A nanobody against a DUF1033 family protein

The target is a DUF1033 family protein with the sequence: MYRVVTMYGTDEPWWFFDGWKEDIVSVDEFDDFYKALKYYKKEWFEMAENYKEFTSKSGLQTAFWKNGDEEWCEDCVGYLQRYHSIALLEDWHAIPLEKKRSGYSKKSGELPERFCSMKTEN

The starting nanobody (VHH), numbered sequentially along its chain, is: EVQLVESGGGLVQPGGSLTLSCAASGFTFSPVPMAWYRQAPGKKRELVAGVSIKGDTNYMDSVKGRFTISRDNAKNSVYLQMNSLRAEDTAVYYCAAYVSSSDIEEYWGQGTLVTVSS

Predicted starting complex, target first:
């Protein structure tokens, strides 16, 4: 079972801290990895239209944000960035190594096509 | 500039305990998520435990109930209390911190060796 989840909270989607499912906004389920991947890409590009800052990882997890979307944290004595996140999961876990996609490792500010031909730094 | 210095490793008998410490500098006033990783000979580096800025934690399954991660935000420090140590816990333990969500700059210490042997 593959799941594409969207999340909103103060933690990036790859940490899986205790209680991480409380940040889930939506879940879409698929029996096929490539159907899930197609859906993940659709949601990713829709997010990217609204949020210019992001970190995308080869594990098919992305955190998007707007600078200034923050909450006060008393225990931290500071403000925490909030993230709109999307992740493709297998059975509620990060996808296994063989399904990771290096071409999905990207962050805001990377050069487009020519950067990919010279250096793939993730 | 962020710097991470691990300490507290050593040789310990099975069933023993150790406390690892990691002192971070260069974080002026912005807390970040922190974690302990380990790498045993011939294996890939693996996440042992992580702690969010708010203090929420995660643990790899094999250490749950035995290891406790904690942090002191005022000192930008993270600790790993390791109890009921086993031979398979033998590894170099690394402290890691993430300065931003774009996290090009994952910062790692040099590591501290933990050896669990009779």
């Amino acid at each position: 079972m593959y799941r594409v989840v969207t999340m909103y909270g103060t933690d990036e989607p790859w940490w899986f801290f205790d209680g991480w499912k409380e940040d889930i906004v939506s879940v879409d389920e698929f029996d096929d990895f490539y159907k899930a991947l197609k859906y993940y890409k659709k949601e990713w590009f829709e997010m990217a239209e609204n949020y210019k800052e992001f970190t995308s990882k080869s594990g098919l997890q992305t955190a998007f944000w707007k600078n200034g979307d923050e909450e006060w944290c008393e225990d931290c004595v500071g403000y925490l960035q909030r993230y709109h996140s999307i992740a493709l999961l297998e059975d509620w876990h990060a996808i296994p190594l063989e399904k990771k996609r290096s071409g999905y490792s990207k962050k805001s500010g990377e050069l487009p096509e020519r950067f990919c031909s010279m250096k793939t730094e993730n | 500039e962020v710097q991470l210095v691990e300490s507290g490793g050593g040789l310990v008998q099975p069933g023993g305990s150790l406390t690892l410490s990691c002192a971070a500098s260069g974080f002026t006033f912005s807390p970040v998520p922190m974690a302990w990783y380990r790498q045993a000979p011939g294996k890939k580096r693996e996440l042992v435990a992580g702690v969010s800025i708010k203090g929420d934690t995660n643990y790899m399954d094999s250490v749950k109930g035995r290891f406790t991660i904690s942090r002191d935000n005022a000192k930008n420090s993270v600790y790993l209390q390791m109890n009921s140590l086993r031979a398979e816990d033998t590894a170099v333990y690394y402290c890691a911190a993430y300065v931003s969500s774009s996290d090009i700059e994952e910062y790692w210490g040099q590591g501290t060796l933990v050896t669990v042997s009779s």

All structures and outcomes described here are computed predictions, and none has been measured in an experiment.

The first candidate carries E106R in the binder's CDR3 and scores below the starting design. The change turns a negative side chain into a positive one, but neither version has a reliable position on the target, so no contact explains the decline. The starting design remains the parent, meaning the best design so far and the one on which the next change is made.

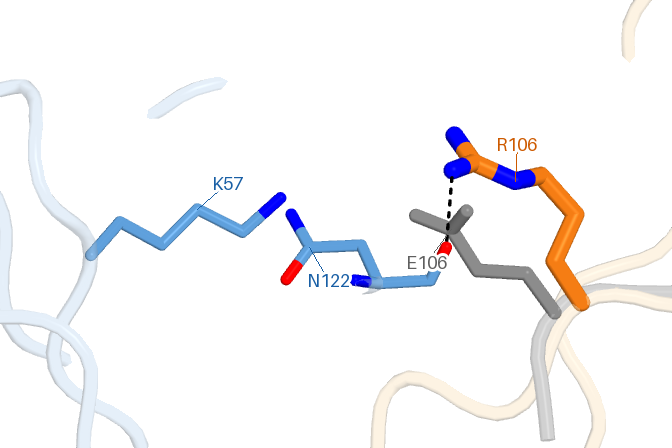
The binder's E106R change near target K57 and N122, with the old side chain in gray, the new one in orange and target residues in blue. In every panel, a dashed line is a polar contact in that particular model; the text counts only contacts that most of the models share.

With G50E in CDR2, computed binding goes down. A charged side chain appears where glycine has none, demanding both room and a polar environment. Whether either demand matters is unclear, because the binder's placement is uncertain before and after.

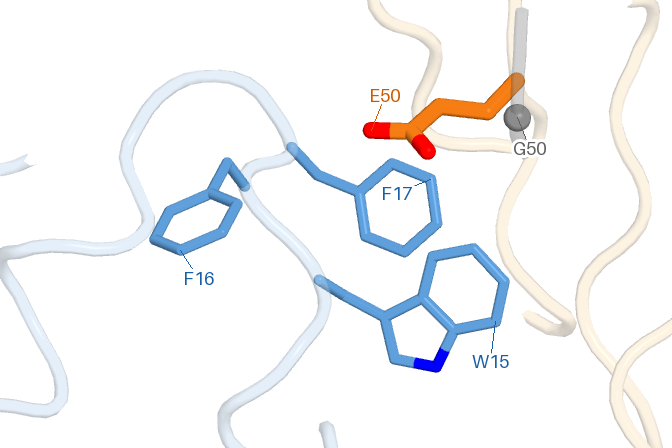
G50E on the binder, shown with target W15, F16 and F17.

K54N+S102H, which alters CDR2 and CDR3 together, comes out behind in the prediction. It removes a positive charge from one loop and puts a ring in place of a small hydroxyl side chain in the other. No dependable pose emerges, and the loss cannot be assigned to either change.

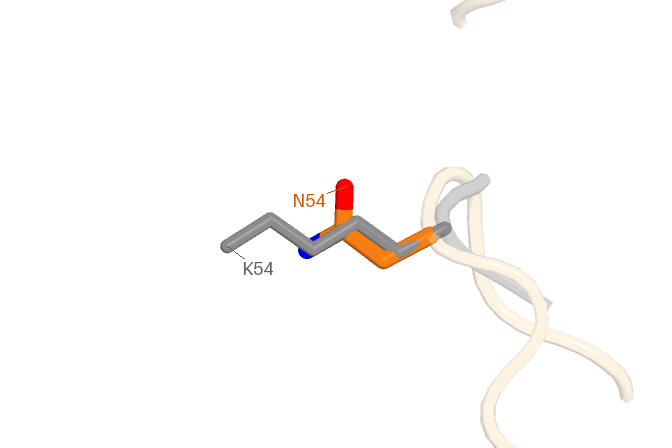
K54N, with the old binder laid onto the new pose and no target residue near enough to draw.

S101R in CDR3 scores about level with the parent. The serine version has no settled placement, whereas the arginine is modelled just grazing target E12 and Y83. Arginine can pair with glutamate, but no salt bridge forms here, and such light contact apparently adds little. The change is not kept.

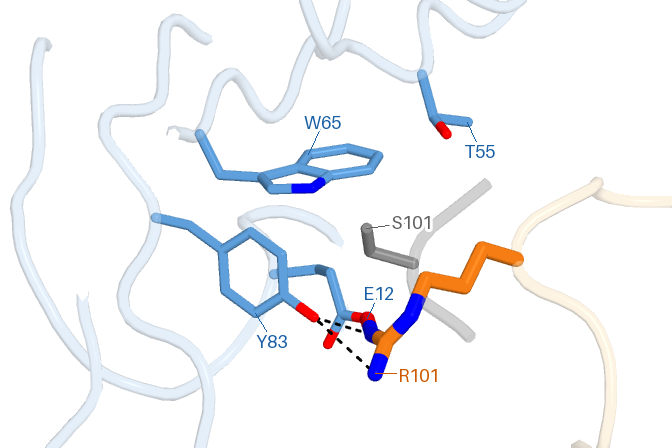
S101R on the binder, with target E12, T55, W65 and Y83.

P33F+G55R leaves computed binding essentially unchanged. An aromatic ring in CDR1 and a long cationic side chain in CDR2 offer more surface for contact, yet the binder still finds no definite position. The parent stays as it is.

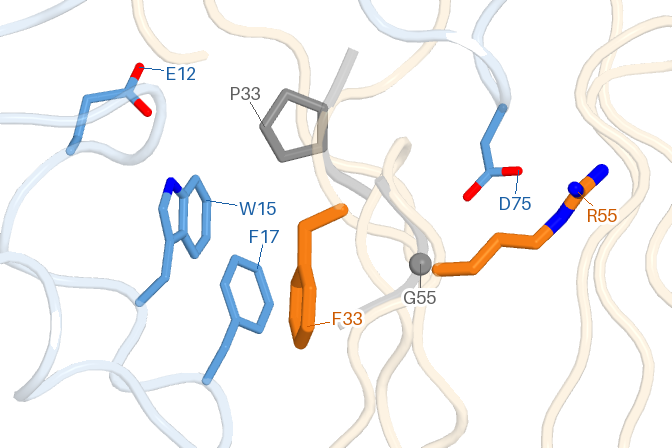
The binder's P33F+G55R changes, with target E12, W15, F17 and D75.

The next candidate, S101G, roughly ties with the parent. Removing the serine side chain leaves the pose unresolved. Since arginine also makes little difference, position 101 seems tolerant of side-chain size, at least in the starting design.

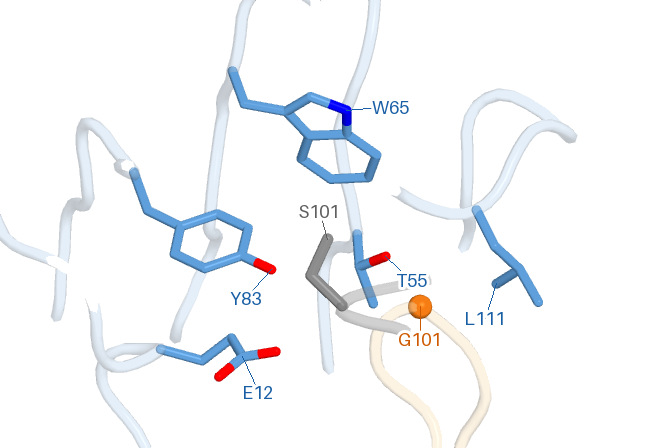
S101G on the binder, with target E12, T55, W65, Y83 and L111.

P33G scores below the parent. Proline restricts the backbone and glycine frees it, so a looser CDR1 is one possible cause. Loss of nonpolar surface is another, and both fit the tolerance of phenylalanine in the earlier pair. There are no trustworthy contacts with which to test either idea.

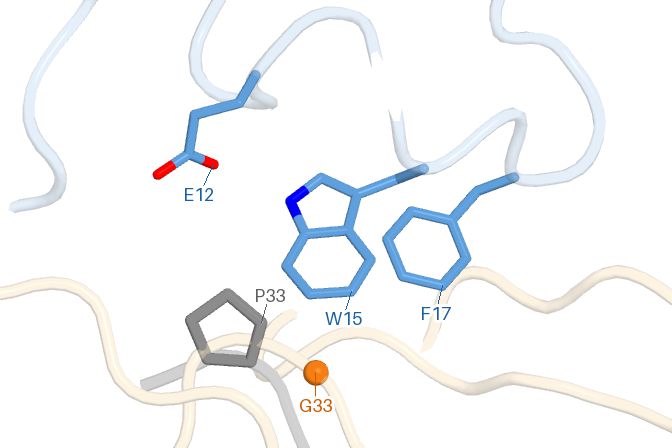
P33G on the binder, beside target E12, W15 and F17.

For T57N+N58W in CDR2, computed binding goes down. Threonine gives way to an amide, and the neighbouring amide to a bulky indole. The binder's position remains in doubt, leaving the effects of the two changes unexplained.

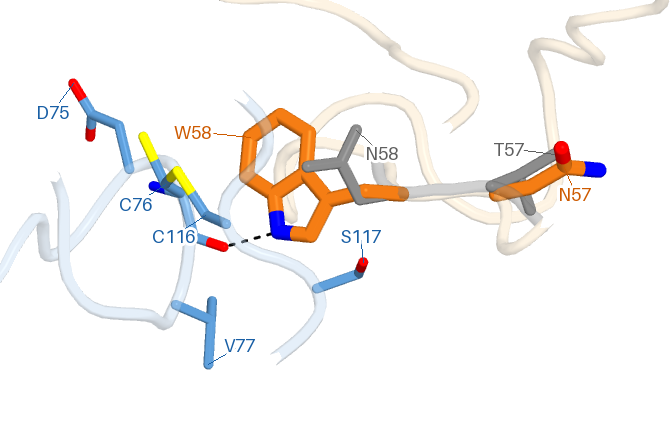
T57N+N58W, with the old binder laid onto the new pose and target D75, C76, V77, C116 and S117 drawn.

G50M+S52L+K54R also comes out behind in the prediction. It adds two hydrophobic side chains to CDR2 while preserving the positive charge at 54. The extra bulk yields no credible docking arrangement, and the starting design is still the parent.

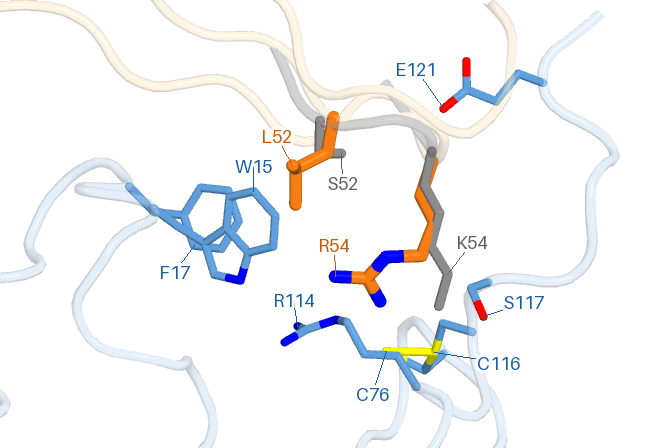
S52L and K54R, with the old binder laid onto the new pose, among target residues including W15, F17, C76 and R114.

G55H+D56S, again in CDR2, scores above the parent. The binder now has a defined pose, in which its H55 hydrogen-bonds to target D75 and its S56 rests against target F17. Histidine can donate a hydrogen bond to a carboxylate, and a small neutral serine is probably easier than aspartate to accommodate beside an aromatic ring. Either change, or both, could account for the gain. The pair is carried forward in the new parent.

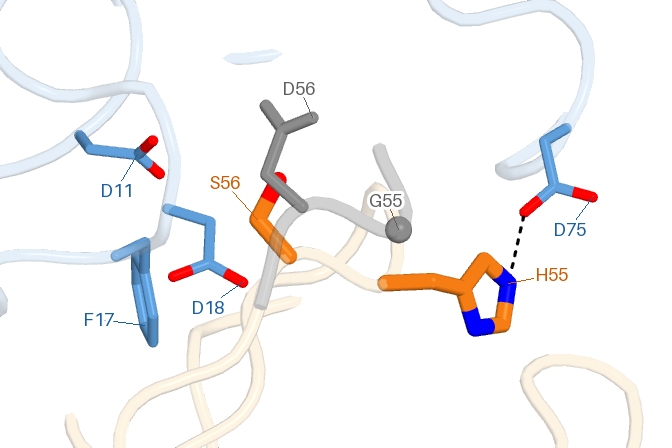
The binder's G55H+D56S changes, with target D11, F17, D18 and D75.

V51L scores far below this parent. The binder's V51 only brushes target F17, yet with leucine the defined pose disappears. So faint a contact hardly explains so large a loss. Valine may instead help to shape CDR2, in a space that a longer side chain does not fit.

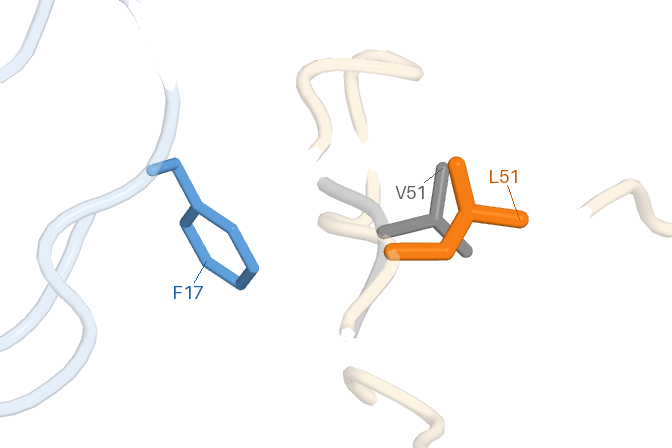
V51L on the binder, shown with target F17.

With N58L, computed binding goes up. In the parent, N58 hydrogen-bonds to the backbone of target W15 and lies against F17. Leucine gives up that bond and, as the pose shifts, packs against both W15 and F17. The likely lesson is that nonpolar contact with these aromatic residues is worth more than the polar bond it replaces. L58 joins H55 and S56 in the parent.

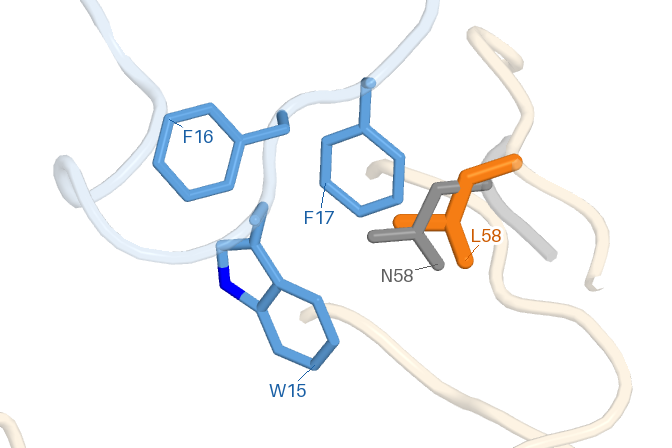
N58L on the binder, with target W15, F16 and F17.

L58T, at the same position, comes out far behind in the prediction. Leucine's packing against target W15 and F17 is lost, and the binder no longer holds a clear position. Threonine is shorter, partly polar and branched close to the backbone, so it probably covers the rings poorly. Leucine thus outperforms both polar residues, while the earlier tryptophan, tried with another change in a different parent, gives no evidence that more bulk helps.

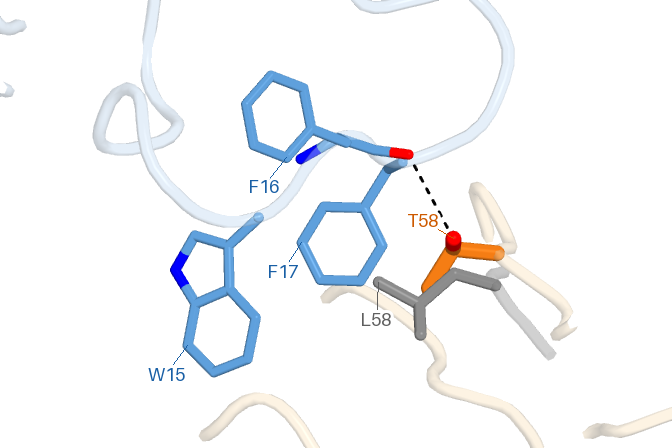
L58T on the binder, with target W15, F16 and F17.

P31G+V51I sends computed binding sharply down. In the parent, P31 of CDR1 sits against target C76 and V51 lightly touches F17, whereas the candidate cannot be placed with any certainty. Losing proline may remove a contact and loosen the loop, and isoleucine may crowd position 51 as leucine possibly does. The two effects cannot be separated, and neither change is kept.

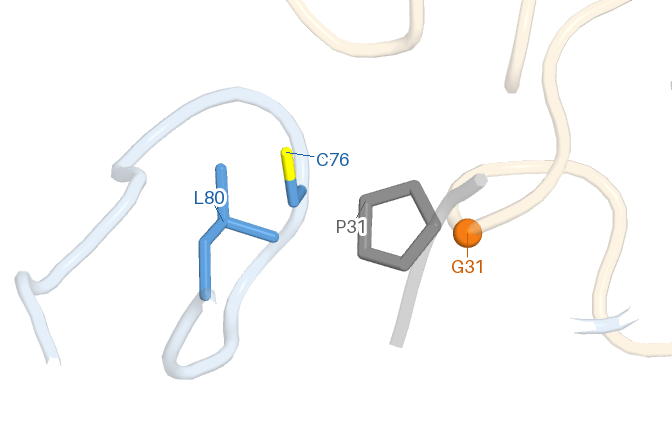
P31G on the binder, with target C76 and L80.

S56E+I104L scores far below the parent. The binder's E56 retains serine's contact with target F17 but brings a negative charge close to target D11. In CDR3, I104 lies against target W14, whereas L104 has no lasting contact. The pose shifts, and binder P33 gains packing with F17 while K54 gains a hydrogen bond to target T10, without making up the loss. Charge repulsion is a plausible cause, consistent with the earlier gain when D56 is replaced, but neither candidate isolates position 56.

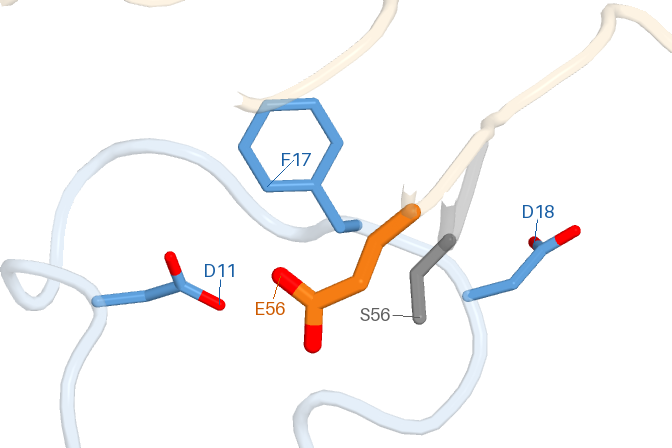
S56E on the binder, with target D11, F17 and D18.

F29T+V32G+I104T comes out far ahead in the prediction and is kept. The CDR1 positions 29 and 32 make no persistent contact with the target before or after. At 104, isoleucine's packing against target W14 gives way to threonine's slight contact with target T55 and K107. The gains appear elsewhere as the pose shifts: binder P33 meets target F17, K54 hydrogen-bonds to target T10, and S102 hydrogen-bonds to target T55. Smaller side chains may let the loops settle better, although no single change can take the credit. The P33 and K54 contacts also arise with S56E+I104L, so they are not sufficient on their own.

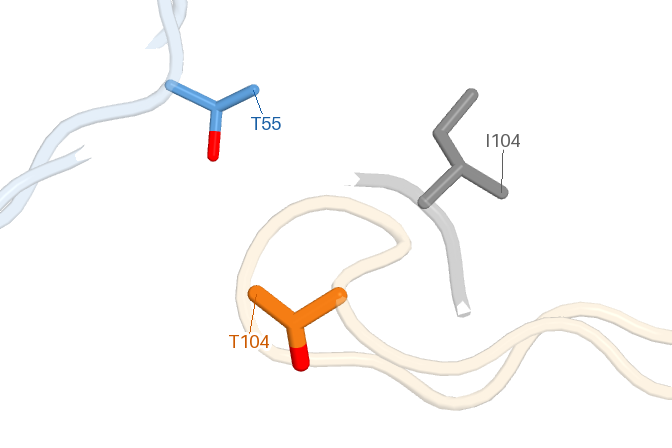
I104T beside target T55, with the old binder laid onto the new pose.

This candidate is the best overall. It carries F29T+V32G+G55H+D56S+N58L+I104T, scores far above the starting design and has a confidently predicted interface. Its sequence is: EVQLVESGGGLVQPGGSLTLSCAASGFTTSPGPMAWYRQAPGKKRELVAGVSIKHSTLYMDSVKGRFTISRDNAKNSVYLQMNSLRAEDTAVYYCAAYVSSSDTEEYWGQGTLVTVSS

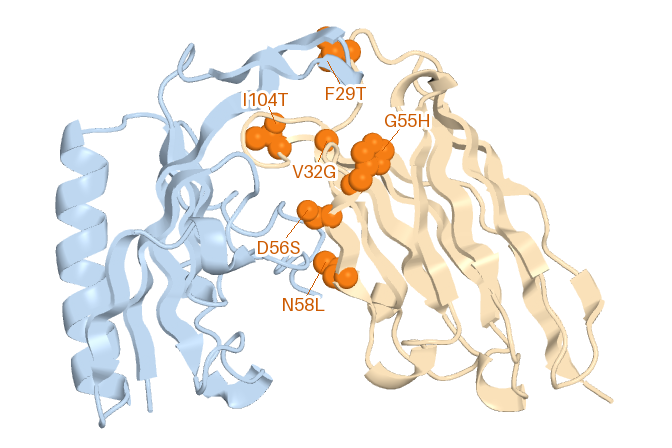
The whole final complex, with the target in pale blue, the binder in pale orange and the side chains that differ from the start as orange spheres.

The predictions favor a binder that covers the target's aromatic loop residues W14, W15 and F17 and makes polar bonds around them. Binder P33 and L58 each pack against both W15 and F17, the small S52 and S56 fit against F17, and Y98 meets W15. Binder I53 adds nonpolar contact with target C76 and L80. The clearest single preference is for leucine at 58, over asparagine or threonine.

Around this packing, the modelled interface favors hydrogen-bond donors and positive charge facing the target's acids. Binder H55 and framework N73 bond to target D75, while K54 forms a salt bridge with target E71 and a hydrogen bond to T10. Binder T57 pairs backbone to backbone with target D18. In CDR3, S101 and S102 lie against target W65 and make backbone hydrogen bonds to Y83, and S102 also bonds to target T55. Binder D103 hydrogen-bonds to target W14 and W15 and makes a backbone bond to E12, despite the nearby like charge. Most of these roles are read from the final model and are not tested by single changes.

The predictions argue against enlarging V51 or putting a small polar residue at 58. Less firmly, they argue against an acid at 56 near target D11, and against glycine in place of the prolines at 31 and 33. They favor the smaller T29, G32 and T104 as a set, which suggests that residues making little or no contact with this target can still influence how well the rest of the binder fits.